Engineer: The target is SecB, the protein-export chaperone, here from Gammaproteobacteria; the chain shown may be one domain of it. The binder is a nanobody. Residue numbers run sequentially along each chain, so they are not a standard antibody numbering scheme.

Target, SecB: MAENQPQAEDHQVLLRTIYTKDLSYEAPNAPEIFREEWKPEVALQFDIKVNPLVENTFEVVLTLTITVKTGEKTAYLVELQQAGILSVKGFQEQELAPLFYVYAPSVLFPYARQTVTDLVVKGGFPQLVLQHIHFDQVYAQKVAEQQQASEASGGDTSAGKASGTPTPDAKASKLH

Starting nanobody: EVQLVESGGGLVQAGGSLRLSCVASGIDVSTAMLAWYRQPPGNERDWVATIYGALPIYADSVKGRFTVSRDNAKNTLYLQMNSLEPEDTATYYCWDFFNQIWGQGTLVTVSS

How does this starting design sit on the target?

Analyst: All three binding loops and part of the framework take part. In CDR1, Met33 rests against the target's Pro98. In CDR2, Tyr52 meets Val102, Leu55 lies among Tyr139, Ala140 and Val143, and Ile57 also touches Pro98. The backbone of Ala54 hydrogen-bonds to the target's Asp136. In CDR3, Trp95 contacts His11, Phe97 contacts Phe91 and Leu99, Phe98 contacts Tyr103, and the side chain of Gln100 hydrogen-bonds to the backbone of the target's Val13. From the framework, Tyr37 and Trp47 lie against Glu95, Tyr37 with a hydrogen bond as well, while Trp47 also touches Gln94. Tyr37 and Trp102 reach His11, and the backbone of Asp60 hydrogen-bonds to Gln94.

Engineer: So it is a largely greasy, aromatic surface with a few polar links. How firm is any of this?

Analyst: Both the structures and the effects on binding are computed from models; no experiment has tested them. The starting design is the first parent, and each substitution is judged against the parent of the moment.

Engineer: The first step is Q100L, in CDR3. How does it fare?

Analyst: It is expected to be a weaker binder, so the parent stays. In the parent, the Gln100 side chain hydrogen-bonds to the backbone of the target's Val13. The model of the leucine variant is too uncertain to read new contacts from. A likely reason for the loss is that leucine is close to glutamine in size but cannot form that hydrogen bond.

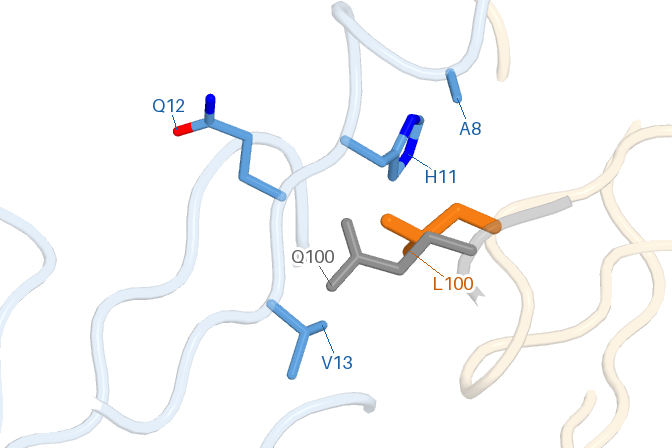
Q100L in close-up, with the old side chain in gray, the new one in orange and target residues Ala8, His11, Gln12 and Val13 in blue. Dashes in these pictures mark polar contacts in a single prediction; some don't hold up in repeat predictions, and the text doesn't count them.

Engineer: Next is Y58N, near the end of CDR2, on the same parent. Does it matter?

Analyst: Hardly: predicted affinity is about unchanged, and the substitution is not carried forward. Tyr58 only grazes the target's Gln94, and Asn58 has no lasting contact at all. With so little contact to lose, a near-neutral result is unsurprising.

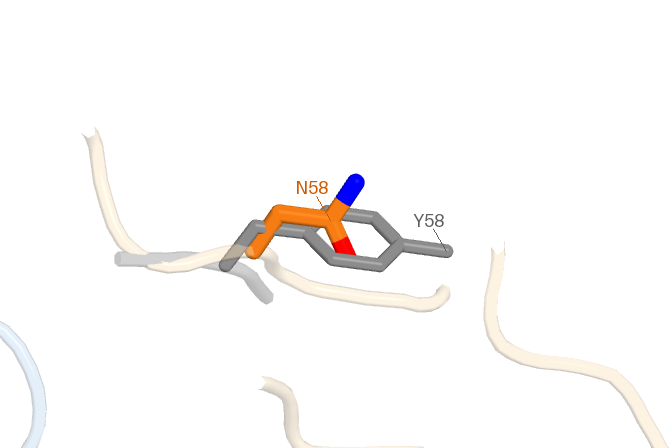
Y58N in close-up, with no target residue near enough to be drawn.

Engineer: Back to position 100, this time with Q100Y. Tyrosine is polar at its tip, unlike leucine. What is the prediction?

Analyst: A predicted loss again, and the parent is kept. The original glutamine's bond to the backbone of Val13 is what is at stake, and once more the variant's placement is too unsure to say what replaces it. Tyrosine can hydrogen-bond, so polarity alone does not seem to be enough; its much larger ring may not suit a site that holds glutamine.

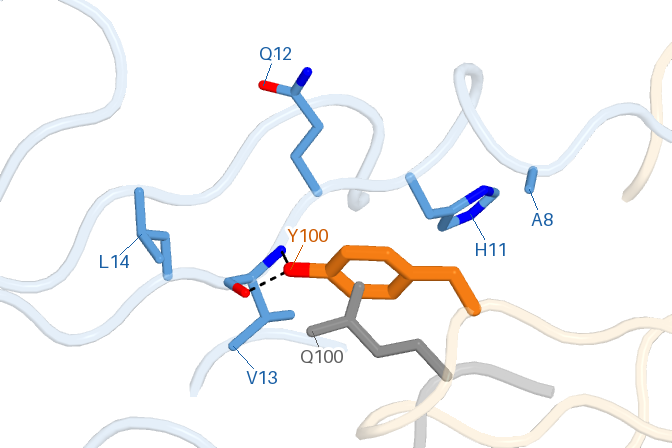
Q100Y in close-up, with target residues including His11, Gln12 and Val13.

Engineer: The following step is I57F, in CDR2. One hydrophobic side chain replaces another. Better or worse?

Analyst: Affinity is expected to be reduced, so isoleucine remains in the parent. Ile57 sits against the target's Pro98, but the model gives no dependable position for Phe57. Both side chains are hydrophobic, so a loss of greasy character cannot be the reason, and the contacts do not supply another.

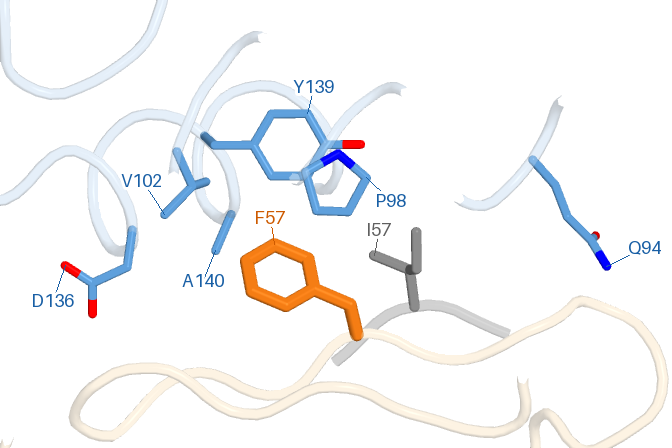
I57F in close-up, with target residues including Gln94, Pro98, Val102 and Tyr139.

Engineer: Now Y52Q, also in CDR2. What happens when the ring goes?

Analyst: Y52Q is expected to be a weaker binder, and Tyr52 stays. In the parent that tyrosine lies against the target's Val102. Glutamine's contacts cannot be read with confidence, but it has no aromatic ring and is more polar, which probably makes it a poorer partner for a valine.

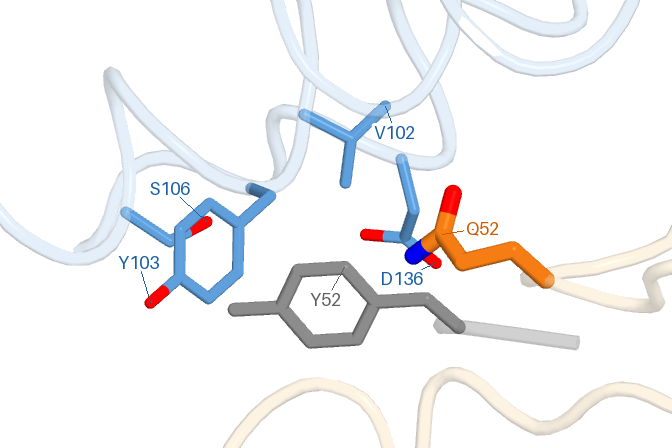
Y52Q in close-up, with target residues Val102, Tyr103, Ser106 and Asp136.

Engineer: And Y52E, which brings a negative charge to the same place?

Analyst: Another predicted loss; the parent does not change. The same contact with Val102 is at risk, and Glu52 has no reliable modelled placement. A charged side chain is costly to bury beside a hydrophobic one, so glutamate likely suits this spot poorly.

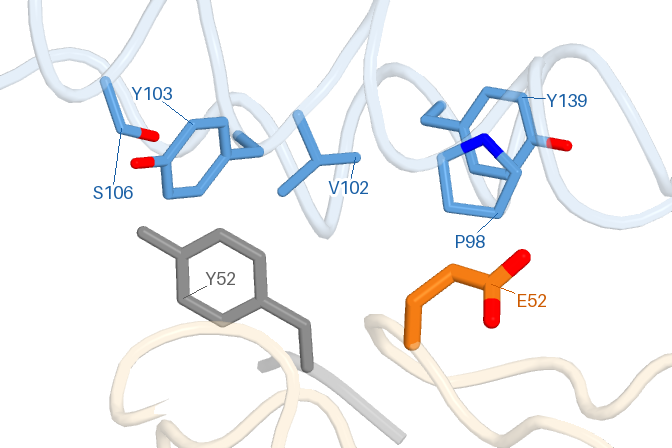
Y52E in close-up, with target residues including Pro98, Val102, Tyr103 and Tyr139.

Engineer: Y52H keeps an aromatic ring. Is that enough?

Analyst: Apparently not: this substitution, too, is expected to reduce affinity, and it is dropped. Histidine's ring is smaller and more polar than tyrosine's, which may leave less greasy surface for Val102. That remains a guess, because the histidine variant's contacts are not modelled confidently.

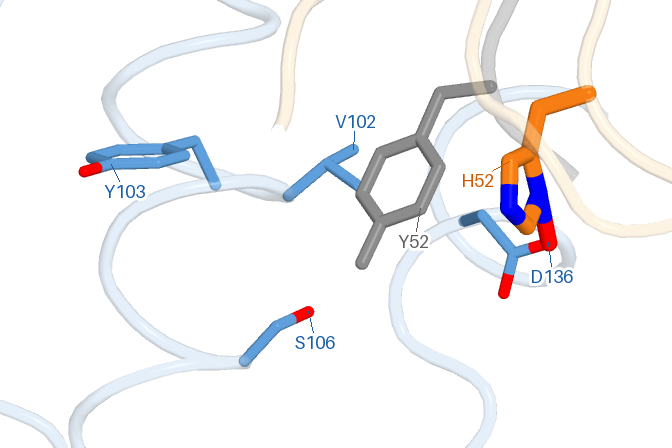
Y52H in close-up, with target residues Val102, Tyr103, Ser106 and Asp136.

Engineer: The next step moves along CDR2 to L55T, still on the starting design. How does threonine do?

Analyst: It gives a predicted loss, so Leu55 is retained. Leucine touches Tyr139, Ala140 and Val143 on the target, a mostly hydrophobic patch. Threonine is smaller and more polar, and would probably fill that patch less well, though its own position is uncertain in the model.

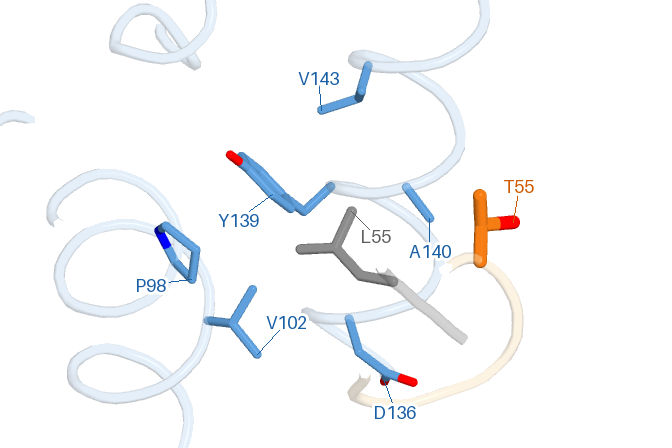
L55T in close-up, with target residues including Pro98, Tyr139, Ala140 and Val143.

Engineer: One residue further on is P56K. What does the lysine do?

Analyst: P56K is expected to be a stronger binder and becomes the new parent. The odd part is that neither Pro56 nor Lys56 holds a lasting contact with the target. The differences lie elsewhere: the binder's Arg45 gains a salt bridge with the target's Asp10, and Ala54 now touches Gln137, while the backbone bond from Asp60 to Gln94 disappears. How a lysine at 56 would bring these about is not shown, so the contacts leave the gain only partly explained.

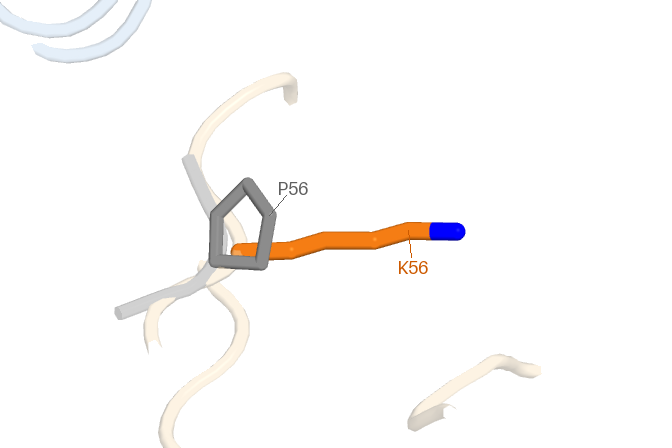
P56K in close-up, with no target residue near enough to be drawn.

Engineer: With Lys56 in the parent, the next substitution is F98M, in CDR3. An aromatic side chain gives way to a flexible one. Does it pay?

Analyst: Yes, it is expected to enhance affinity, and the parent now carries both P56K and F98M. Met98 keeps the contact that Phe98 had with the target's Tyr103. Around it, Tyr52 also comes to touch Tyr103, while Met33 gives up its contact there and meets Leu99 instead. Methionine is hydrophobic and flexible, which may let it hold Tyr103 while leaving room for its neighbours.

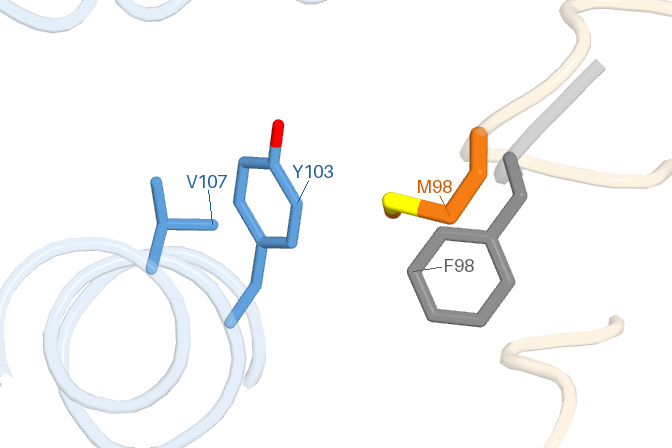
F98M in close-up, with target residues Tyr103 and Val107.

Engineer: On that parent, G53R puts a long, positive side chain in CDR2. What is expected?

Analyst: A weaker binder, so Gly53 stays. Glycine only brushes the target's Asp136, whereas Arg53 lies against it, and the charges are opposite. Yet no salt bridge appears, and Ala54 loses its contact with Gln137. Swapping the smallest residue for one of the largest may disturb the loop enough to outweigh the new contact.

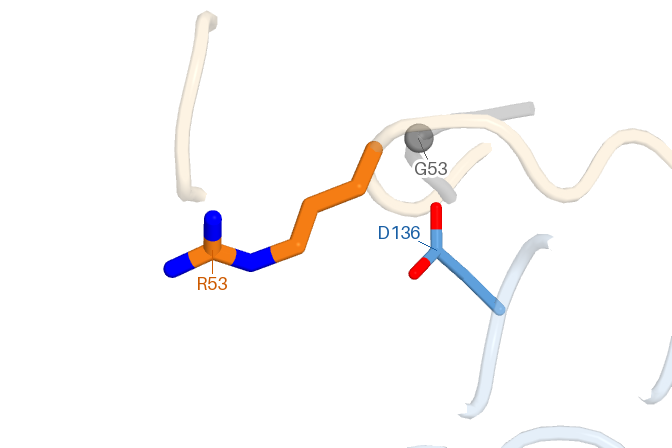
G53R in close-up, with target residue Asp136.

Engineer: Next door is A54L, a larger hydrophobic side chain. Does more bulk help?

Analyst: No, it brings a predicted loss, and alanine is kept. The listed contacts are the same before and after: a backbone hydrogen bond to Asp136 and a touch on Gln137. They therefore do not explain the result. Extra bulk in a tight spot is one possibility, but nothing in the contacts confirms it.

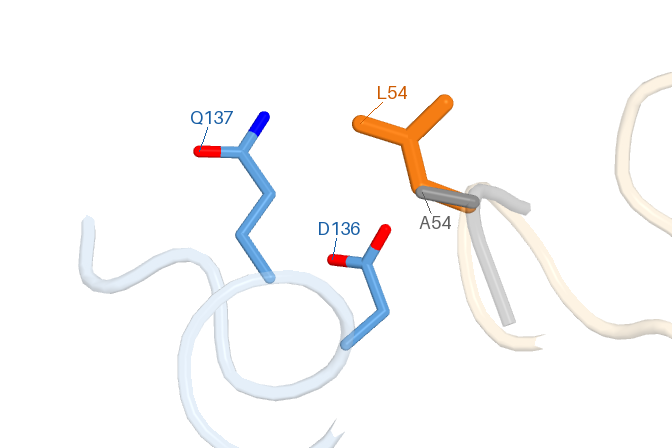
A54L in close-up, with target residues Asp136 and Gln137.

Engineer: Then F97L, in CDR3. Can leucine stand in for this phenylalanine?

Analyst: Affinity is expected to drop, so Phe97 remains. This is surprising from the contacts alone. Phe97 touches Phe91 and Leu99; Leu97 keeps both and adds Val13 and Tyr103. Hydrogen bonds also appear from Tyr37 to His11 and from Asp60 to Gln94. A longer contact list evidently does not guarantee a better prediction. The lost aromatic ring, which faced the target's Phe91, may be worth more than the additions.

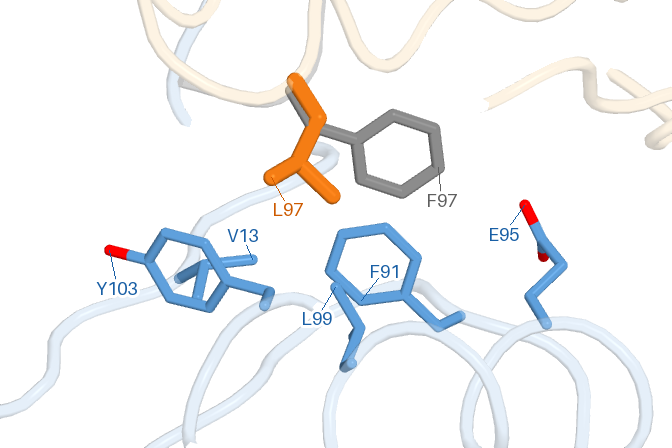
F97L in close-up, with target residues including Val13, Phe91, Leu99 and Tyr103.

Engineer: Position 57 comes up again, now as I57Y on the parent with Lys56 and Met98. Phenylalanine failed there earlier. What about tyrosine?

Analyst: This one is a predicted gain, and I57Y joins the parent. Ile57 touches only Pro98; Tyr57 keeps that and adds Ala97 and Val143. The binder's Asp46 also gains a hydrogen bond to the target's Gln92. Tyrosine is phenylalanine with a hydroxyl group, so that polar tip may matter, but the two were tried on different parents and the comparison is not clean.

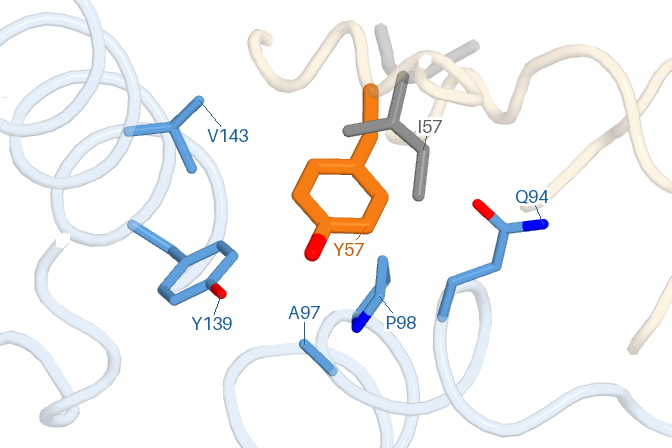
I57Y in close-up, with target residues including Ala97, Pro98, Tyr139 and Val143.

Engineer: Y52L now tests a purely hydrophobic side chain at 52, on this newest parent. Does it hold up?

Analyst: It does not: a large loss is predicted, and Tyr52 stays. The tyrosine touches Val102 and Tyr103. Leu52 keeps Val102 but trades Tyr103 for Asp136 and Tyr139, and the whole binder settles differently on the target. Met33 swaps Leu99 for Val102, and two hydrogen bonds vanish: Asp46 to Gln92, and the Ala54 backbone to Asp136. Leucine is greasy but has no ring, so hydrophobicity alone seems insufficient here.

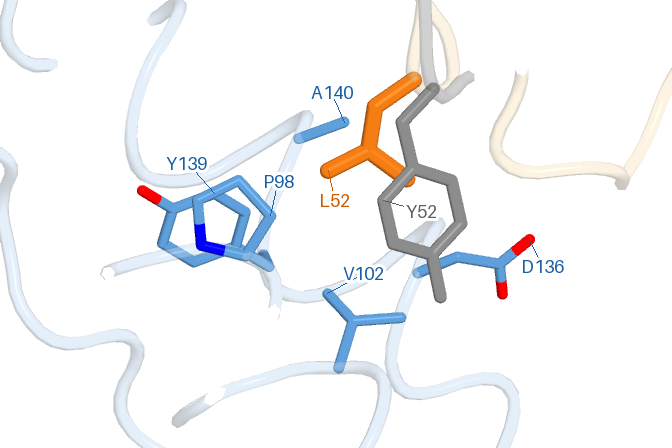
Y52L in close-up, the old binder laid onto the new pose, with target residues including Val102, Asp136 and Tyr139.

Engineer: And L55D, a negative charge in the middle of CDR2?

Analyst: L55D is expected to be a far weaker binder, and the parent keeps its leucine. In this parent Leu55 contacts Pro98, Tyr139 and Ala140. No trustworthy placement emerges for Asp55. A short, charged side chain is a poor match for that largely hydrophobic patch, which is the likeliest reason.

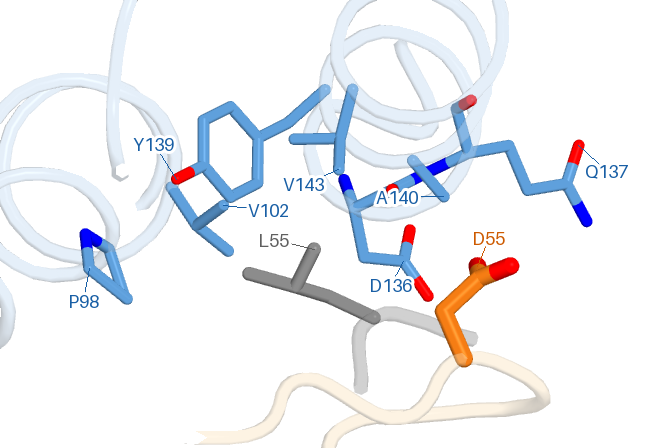
L55D in close-up, with target residues including Pro98, Asp136, Tyr139 and Ala140.

Engineer: Which design stands at the end?

Analyst: The parent carrying P56K, F98M and I57Y. It is expected to be a much stronger binder than the starting design, though its modelled interface is only moderately certain.

Final nanobody: EVQLVESGGGLVQAGGSLRLSCVASGIDVSTAMLAWYRQPPGNERDWVATIYGALKYYADSVKGRFTVSRDNAKNTLYLQMNSLEPEDTATYYCWDFMNQIWGQGTLVTVSS

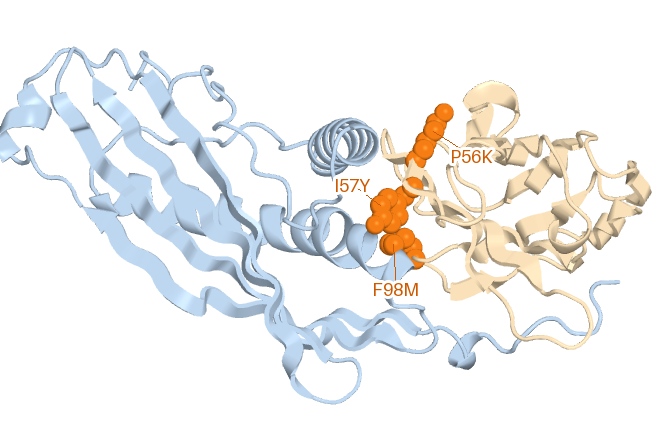
The whole final complex, with the target in pale blue, the binder in pale orange and the side chains that differ from the start as orange spheres.

Engineer: What, then, does this target want from a binder?

Analyst: The predictions favor a hydrophobic, partly aromatic core in CDR2 and CDR3. Keep tyrosine at 52, against Val102 and Tyr103: glutamine, glutamate, histidine and leucine are all predicted to be worse. Keep leucine at 55, against Pro98, Tyr139 and Ala140, and avoid small polar or charged replacements. At 57, tyrosine is favored for its reach across Ala97, Pro98 and Val143; phenylalanine did poorly, but on an earlier parent.

Engineer: And CDR3?

Analyst: Phenylalanine is favored at 97, against Phe91 and Leu99, and methionine over phenylalanine at 98, against Tyr103. Glutamine is favored at 100, where its side chain bonds to the backbone of Val13; neither leucine nor tyrosine is a good substitute.

Engineer: What about the less obvious positions?

Analyst: Keep residues 53 and 54 small, since arginine and leucine there are predicted to cost affinity, even with Asp136 within reach. Lysine at 56 is favored over proline, but without a direct contact to explain it. The salt bridge from Arg45 to Asp10 that appeared with it is absent from the final interface, where Arg45 touches Pro6 instead, so it is a weak basis for design. Position 58 looks tolerant, at least of asparagine. Tyr37, Trp47, Trp95 and Trp102 also line the interface, but no substitution tested them, so their importance is unproven even in the predictions.